# Designing a nanobody against a plasmid stabilization protein

The target is a plasmid stabilization protein from the Parcubacteria group.

Target sequence: MQVVRHRRFVKQAKKLPIALRLKARERVELLMRDARHPLLNDHPLHSPYDGCRSINITGDYRVVYRKITPDIIELRAIGTHPELYGD

Starting nanobody binder, numbered sequentially along the chain: QWQLVESGGGLVQAGGSLRLSCTASGRGVIINLMGWYRQTAGNEREWVAYITSGGRTRYADSVKGRFTISRDNAKNTVYLQMNSLKPEDTAVYYCAAIYRDPSSPDPDELFISWGQGTPVTVSS

This is the structural model for those sequences.
């Protein structure tokens, strides 16, 4: 299982405290092992993120991702709910 | 900077064949794998096939046995041979590459780049 990153995700993650980045990595690893784990709240997104999914990190933070192949996911964005969905 | 350029799309009758090409041009990156995806209007982009730098291939179930992916390392080109085409195969076909930039601060990070797409129409 491989993870690719969108450049937007990389830029957004650089702004976060290291503790939050480590938590995000932990949740992505959990996603790769068990996508149905309750902590993830893995679910599809709608417009403007058609084709993407969301997982919970901690608090209001989310990771937006897309399945590229059965073996590869793309992390597209990370941020709080308002940052990702527009406020 | 580098880019992917697809070619070979067009109109073909059901049961026919097409061969798509995708050439990576530019330098400074290491390509881990290249693949083909397709998209119909109003739908998500669907994975079709990939080939790794080592030559391992995988196919979506919907195309297995009909489509073959191959590469020419000397030309930095991948091909998708599409046989026994069906109207359901009508889509815009996109080439993609998963790569790393060895000169970046984290040279093991993987990224994906997409071509502009080449339309394929399979008439009944």
């Amino acid at each position: 299982m491989q993870v690719v990153r969108h450049r937007r995700f990389v830029k957004q993650a650089k702004k976060l405290p290291i503790a939050l980045r480590l938590k995000a990595r932990e949740r992505v690893e959990l996603l790769m092992r068990d996508a149905r784990h309750p902590l993830l709240n893995d679910h599809p997104l709608h417009s403007p993120y058609d084709g993407c999914r969301s997982i919970n990190i901690t608090g209001d933070y989310r990771v937006v991702y897309r399945k590229i192949t059965p073996d590869i996911i793309e992390l597209r964005a990370i941020g709080t709910h308002p940052e990702l969905y527009g406020d | 900077q580098w880019q992917l350029v697809e070619s070979g799309g067009g109109l073909v009758q059901a049961g026919g064949s097409l061969r798509l090409s995708c050439t990576a041009s530019g330098r400074g990156v290491i390509i881990n794998l290249m693949g083909w995806y397709r998209q119909t209007a109003g739908n998500e982009r669907e994975w079709v096939a990939y080939i790794t730098s080592g030559g391992r291939t995988r196919y979506a179930d919907s195309v297995k046995g009909r489509f073959t992916i191959s590469r020419d390392n000397a030309k930095n080109t991948v091909y998708l041979q599409m046989n026994s085409l069906k109207p359901e195969d009508t889509a815009v076909y996109y080439c993609a590459a998963i790569y790393r930039d060895p000169s970046s601060p984290d040279p093991d990070e993987l990224f994906i780049s997409w071509g502009q797409g080449t339309p394929v129409t399979v008439s009944s």

Every structure and outcome here is a computed prediction, and none has been measured.

## Trial 1: V29->I and E109->W

Binder V29, in CDR1, has no steady contact, while E109, in CDR3, forms a salt bridge with target R5. Would the V29->I and E109->W variant be preferred over the starting design?

Yes, it is predicted to bind better, and it becomes the baseline, the best design so far. W109 gives up the salt bridge but lies against target R5 and V10, and binder D101 now pairs with target R7. A broad ring plausibly suits valine and the arginine's hydrocarbon stem. I29 stays off the interface, though its contribution is not tested separately.

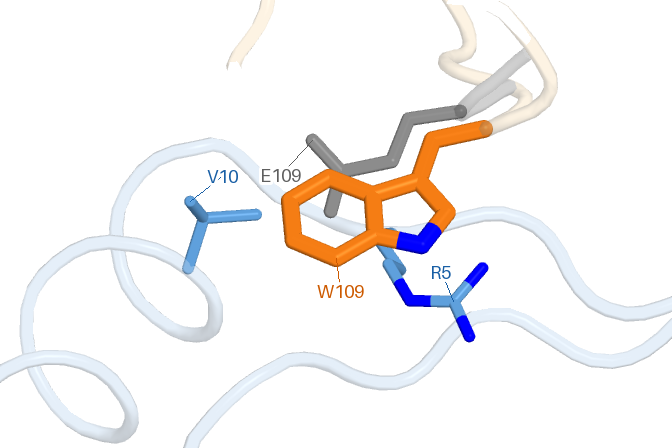
E109->W beside target R5 and V10, with the old side chain gray, the new one orange and target residues blue. Here and below, any dashes link polar atoms that lie close in one sampled model; a bond that most other predictions lack is treated as absent in the text.

## Trial 2: N32->L and R58->H

Binder N32, in CDR1, grazes target Q2, and R58, in CDR2, forms a salt bridge with target D71. Is binding lower or higher after N32->L and R58->H?

Lower, by prediction, so the baseline stays. Neither new residue holds a contact, and binder Y50 lets go of target T69 and D71. Histidine, shorter and mostly uncharged, is probably a poor substitute for arginine opposite an aspartate.

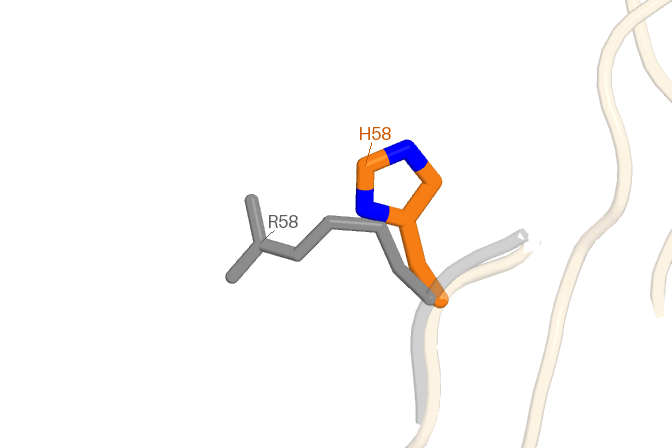
R58->H, with the old binder laid onto the new pose and no target residue near enough to draw.

## Trial 3: D101->P and W109->E

In the binder's CDR3, D101 pairs with target R7, and W109 covers target R5 and V10. Do D101->P and W109->E cost us anything?

Yes, predicted binding falls. P101 has no steady contact, and E109 only brushes target R5 and V10. Either the missing ring or the missing salt bridge could be responsible.

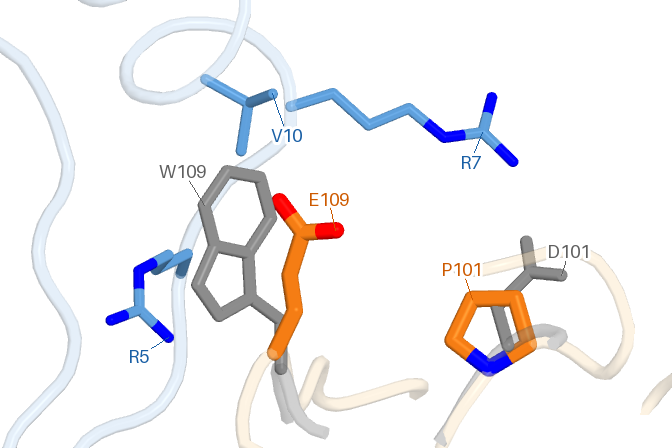
W109->E and D101->P near target R5, R7 and V10.

## Trial 4: D101->G and W109->E

Again we start with binder D101 at target R7, and W109 at target R5 and V10. What happens if we go with D101->G and W109->E?

Modelled binding gets weaker. E109 reaches target V10, but the salt bridge is gone and binder I112 leaves target I68 and E74. Flexible glycine and rigid proline fare alike, which points to what the trials share: removal of both aspartate and tryptophan.

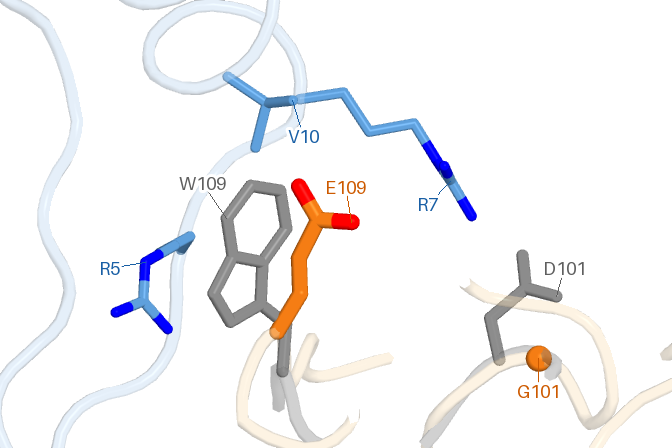
W109->E and D101->G near target R5, R7 and V10.

## Trial 5: D101->G and I112->L

Binder D101 pairs with target R7, while I112, also in CDR3, nestles among target V4, I68 and E74. Would the D101->G and I112->L variant bind more weakly than the baseline, or more strongly?

More weakly, the prediction says. G101 makes no lasting contact, and L112 keeps only target I68. Leucine branches farther from the backbone than isoleucine and may fit less well here, although the lost salt bridge clouds the comparison.

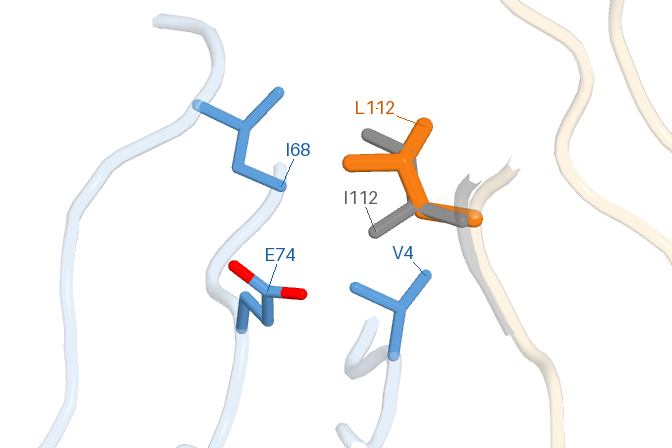
I112->L among target V4, I68 and E74.

## Trial 6: Y99->W and F111->E

In CDR3, binder Y99 hydrogen-bonds to target R7, and F111 rests on target R5, R7 and V10. Do Y99->W and F111->E tend to improve binding or spoil it?

They are predicted to spoil it badly. The binder cannot be placed reliably, so no contacts explain the loss or tell us which change is responsible.

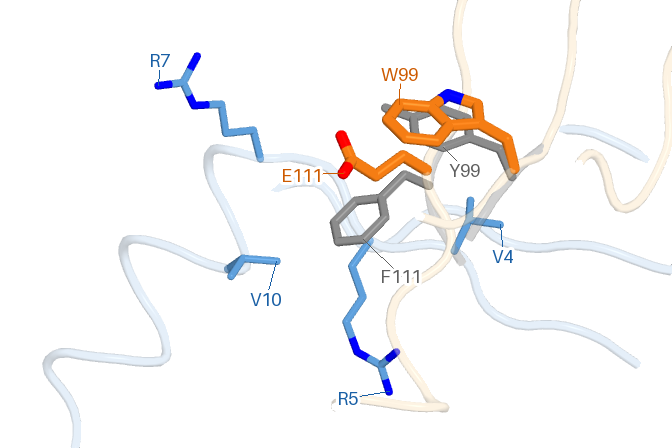
F111->E and Y99->W with target V4, R5, R7 and V10.

## Trial 7: W109->R and L110->W

Binder W109 covers target R5 and V10. Its neighbour L110 touches target Q2 and V4 and shares a backbone hydrogen bond with target R5. Would the W109->R and L110->W variant be preferred over the baseline?

No, the baseline is expected to bind better. W110 retains target V4 and the backbone bond. R109 touches target V10 but sits close to target K14, and binder D101 loses its salt bridge. Repulsion between the positive side chains is a likely contributor.

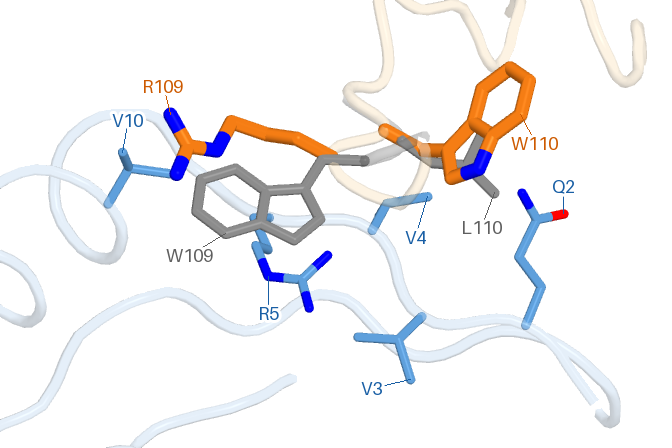
L110->W and W109->R near target Q2, V4, R5 and V10.

## Trial 8: W109->I and F111->Y

Binder W109 and F111 both lie on target R5 and V10, and F111 also meets target R7. Is binding lower or higher after W109->I and F111->Y?

Neither: it is computed to be about the same, and the baseline stays. I109 keeps both contacts, and Y111 retains target R7 and V10. In this pose, another hydrophobic side chain seems adequate at 109. Binder D101 loses its salt bridge, suggesting that this bond is dispensable.

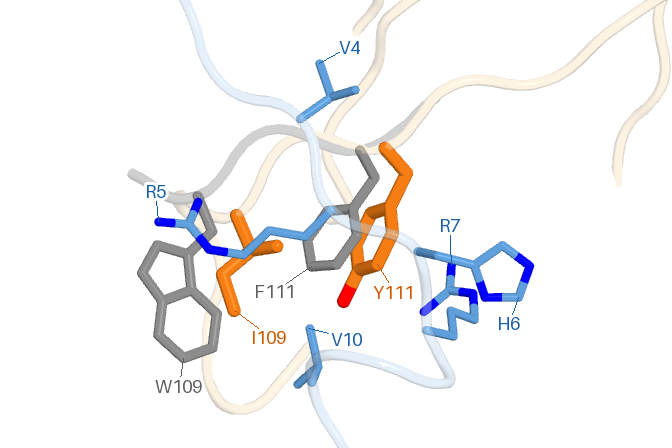
F111->Y and W109->I near target R5, R7 and V10.

## Trial 9: L110->P and F111->E

Binder L110 touches target Q2 and V4 and bonds to the backbone of target R5, while F111 covers target R5, R7 and V10. Do L110->P and F111->E cost us anything?

No, predicted binding rises, and both changes enter the baseline. P110 keeps the backbone bond, E111 touches target V10, and the pose shifts. Binder W109 now sits among target V3, R5, R25, V28 and L75. Binder D106 gains salt bridges with target R5 and R25, and binder D108 with target R25, while binder Y50 loses its contacts.

Proline may shape the loop so that its acidic residues face the target's arginines. F111->E also featured in the large loss of trial 6, so its effect probably depends on its neighbours.

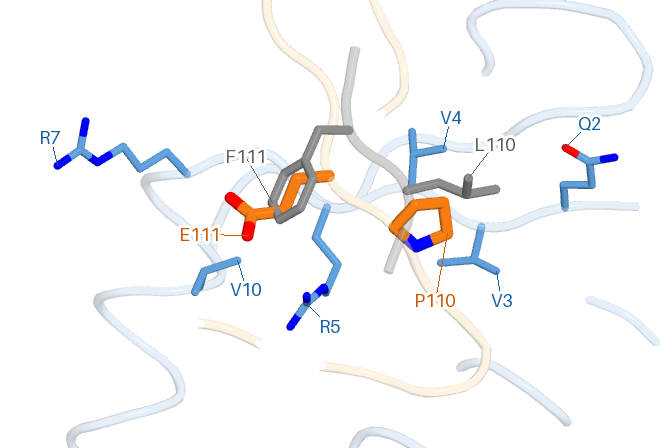
F111->E and L110->P near target Q2, V4, R5, R7 and V10.

## Trial 10: W109->N and P110->Q

Binder W109 now fills a pocket between the target's strands and the helix bearing R25 and V28, and P110 bonds to the backbone of target R5. What happens with W109->N and P110->Q?

Modelled binding gets much weaker. N109 only hydrogen-bonds to the backbone of target R5, while Q110 keeps its backbone bond and touches target V4. The pose shifts, and binder D106 loses its salt bridges. Small, polar asparagine probably cannot fill the pocket, and the loop may relax without proline.

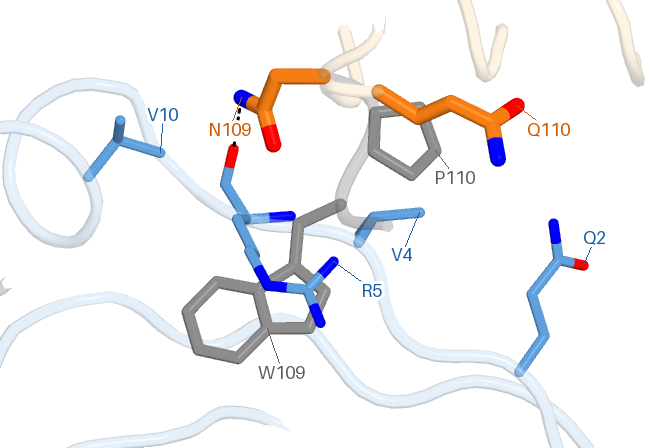
W109->N and P110->Q near target Q2, V4, R5 and V10, with the old binder laid onto the new pose.

## Trial 11: W109->E and P110->R

The baseline still has W109 in the pocket and P110 bonded to target R5. Would the W109->E and P110->R variant bind more weakly or more strongly?

Far more weakly, by prediction. E109 forms a salt bridge with target R5, and R110 adds a hydrogen bond to target Q2, but binder D106 and D108 lose their salt bridges. The new polar contacts apparently cannot repay those losses and the vacated pocket.

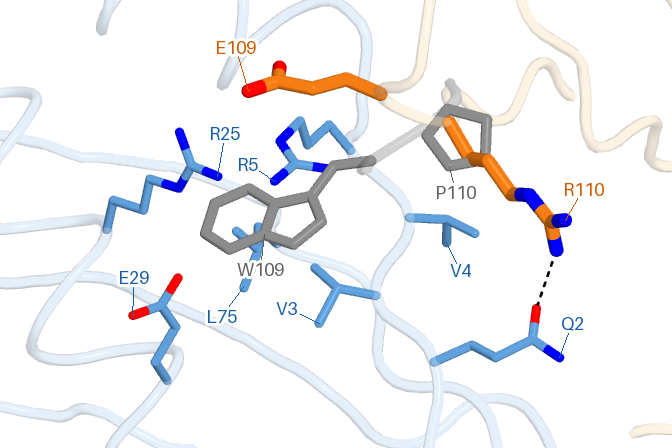
W109->E and P110->R near target Q2, V3, R5, R25 and L75.

## Trial 12: W109->Y and P110->R

Binder W109 reaches target V3, V28 and L75 as well as target R5 and R25, and P110 supplies its backbone bond. Do W109->Y and P110->R tend to improve binding or spoil it?

They are expected to spoil it severely. Y109 lies against both arginines and hydrogen-bonds to target R25, but misses the hydrophobic residues. R110 keeps the backbone bond. The smaller ring, the loss of proline's rigidity, or both may be at fault.

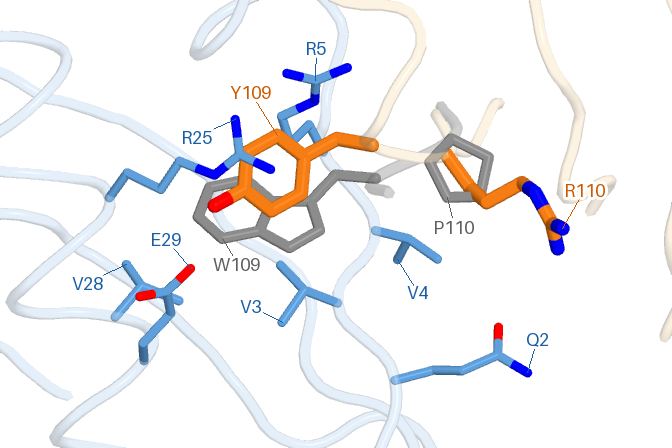
W109->Y and P110->R near target V3, R5, R25 and V28.

## Trial 13: D101->P and I112->V

In this pose binder D101 has no steady partner. I112 touches target V4 and E74 and bonds to the backbone of target R5. Would the D101->P and I112->V variant be preferred over the baseline?

Yes, it is predicted to bind better, and both changes carry forward. P101 stays off the target and V112 repeats isoleucine's contacts, so contacts do not explain the gain. Proline may stiffen the loop, now with no salt bridge to sacrifice, or valine may fit more comfortably.

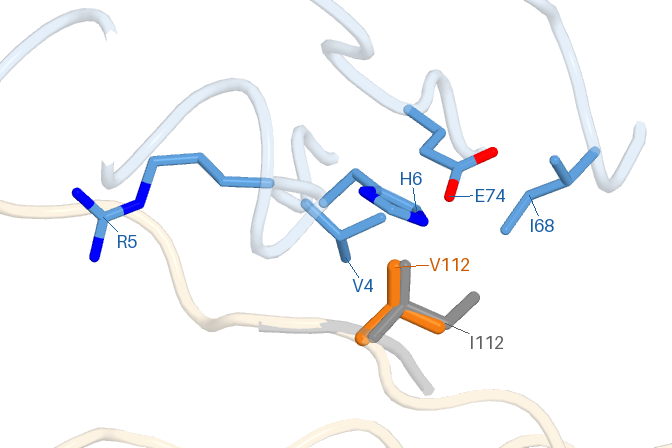
I112->V beside target V4, R5, I68 and E74.

## Trial 14: R58->H and P107->H

Binder R58 pairs with target D71, and P107, in CDR3, leans on target R25. Is binding lower or higher after R58->H and P107->H?

Lower, as computed. H107 makes a backbone hydrogen bond to target R25, but H58 has no steady partner. In the binder's framework, W47 slips off target P70 and W114 stops packing against target E74. As in trial 2, the missing salt bridge is a reasonable suspect.

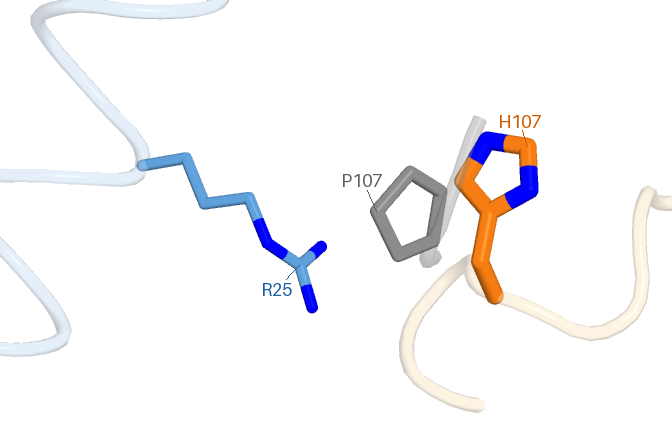
P107->H beside target R25.

## Trial 15: R58->T and E111->R

Binder R58 pairs with target D71. In this baseline E111 forms a salt bridge with target R5 and touches target V10. Do R58->T and E111->R cost us anything?

Yes, a great deal of predicted binding is lost, and no reliable pose emerges. Chemistry alone suggests why: threonine cannot form a salt bridge, and R111 would bring positive charge toward a target arginine.

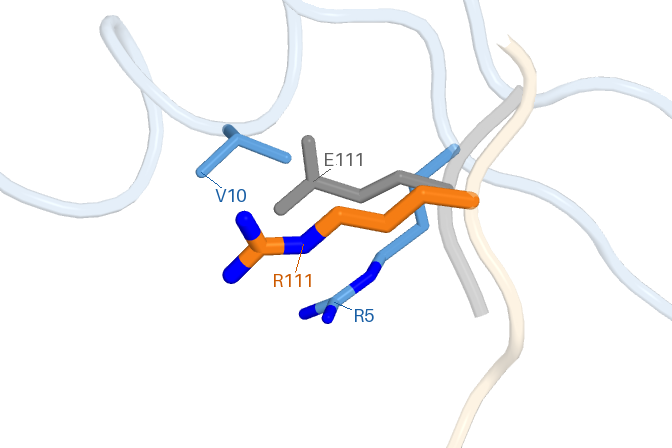
E111->R with target R5 and V10.

## Trial 16: P110->L and V112->I

Binder P110 and V112 both bond to the backbone of target R5, and V112 touches target V4 and E74. What happens if we restore the starting residues with P110->L and V112->I?

Modelled binding gets much weaker. Both positions keep their contacts, and L110 even adds target V4. However, binder W109 loses target R25 and V28 and its backbone hydrogen bond to target R5. Since I112 coexisted with a well-seated tryptophan after trial 9, proline is probably what holds that ring in place.

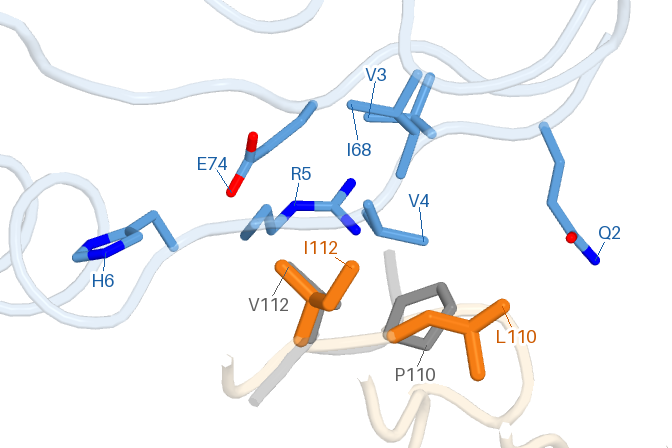
V112->I and P110->L near target V4, R5, I68 and E74.

## Trial 17: W109->E and E111->F

Binder W109 occupies the pocket, and E111 meets target R5 and V10. Would the W109->E and E111->F variant bind more weakly or more strongly?

Far more weakly, the prediction says, with a pose too uncertain to interpret. Exchanging a pocket-filling ring for a charge is a plausible cause, though removing E111 may also matter.

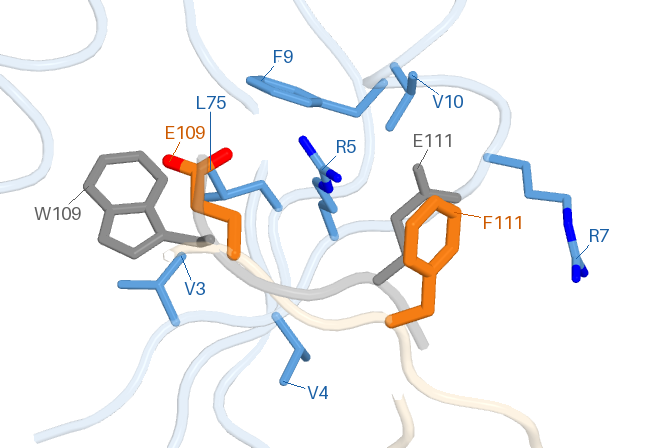
W109->E and E111->F with target V3, R5, V10 and L75.

## Trial 18: R58->Y and W109->Y

Binder R58 pairs with target D71, and W109 reaches across the pocket to target L75. Do R58->Y and W109->Y tend to improve binding or spoil it?

They are predicted to spoil it badly. Y58 holds no contact. Y109 keeps target V3, R5, R25 and V28 but misses target L75. With P110 present, tyrosine covers more of the pocket than in trial 12, so the loss may reflect the missing salt bridge as well as the smaller ring.

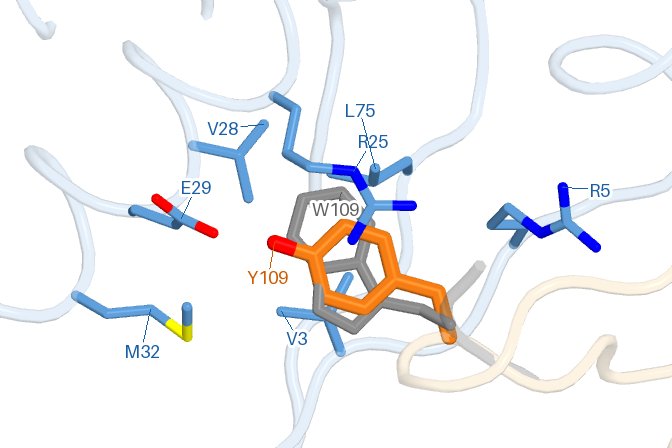
W109->Y among target V3, R5, R25, V28 and L75.

## What this target wants from a binder

The best design is the baseline from trial 13, predicted to bind far better than the start and with a confidently modelled interface. It carries V29->I, D101->P, E109->W, L110->P, F111->E and I112->V.

Final sequence: QWQLVESGGGLVQAGGSLRLSCTASGRGIIINLMGWYRQTAGNEREWVAYITSGGRTRYADSVKGRFTISRDNAKNTVYLQMNSLKPEDTAVYYCAAIYRPPSSPDPDWPEVSWGQGTPVTVSS

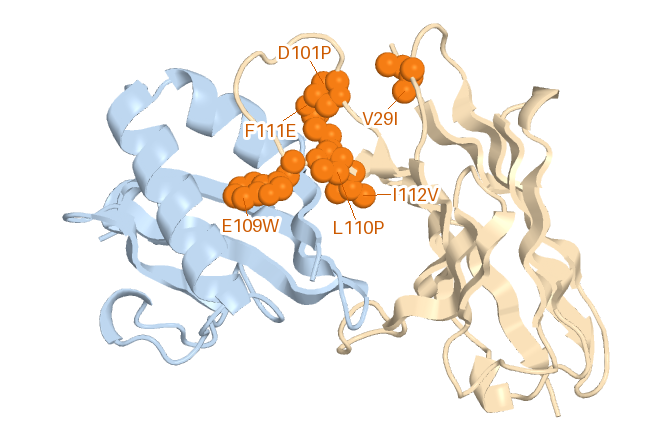
The whole final complex, with the target pale blue, the binder pale orange and side chains that differ from the start as orange spheres.

The predictions favor an interface centred on binder positions 109 to 112, which form backbone hydrogen bonds with target R5. They favor tryptophan at 109 for the pocket of target V3, R5, R25, V28 and L75, with proline at 110, probably to position it. In that setting, glutamate at 111 complements target R5, and compact valine at 112 suits target V4 and E74.

Around this core, the favored design matches charges: binder R58 with target D71, and binder D106 with target R21 in the final pose. The binder's aromatic Y37, W47, Y50 and W114 cover target I68 to P70. Binder I29 and P101 make no steady contact, and their individual value is unknown.

Because changes came in pairs, these preferences are inferences. The predictions argue against smaller or charged residues in the tryptophan's pocket, against replacing binder P110 or R58, and against positive charge near target R5 or K14. They also warn against judging a change by its own new contacts, since it may cost a neighbour more valuable ones.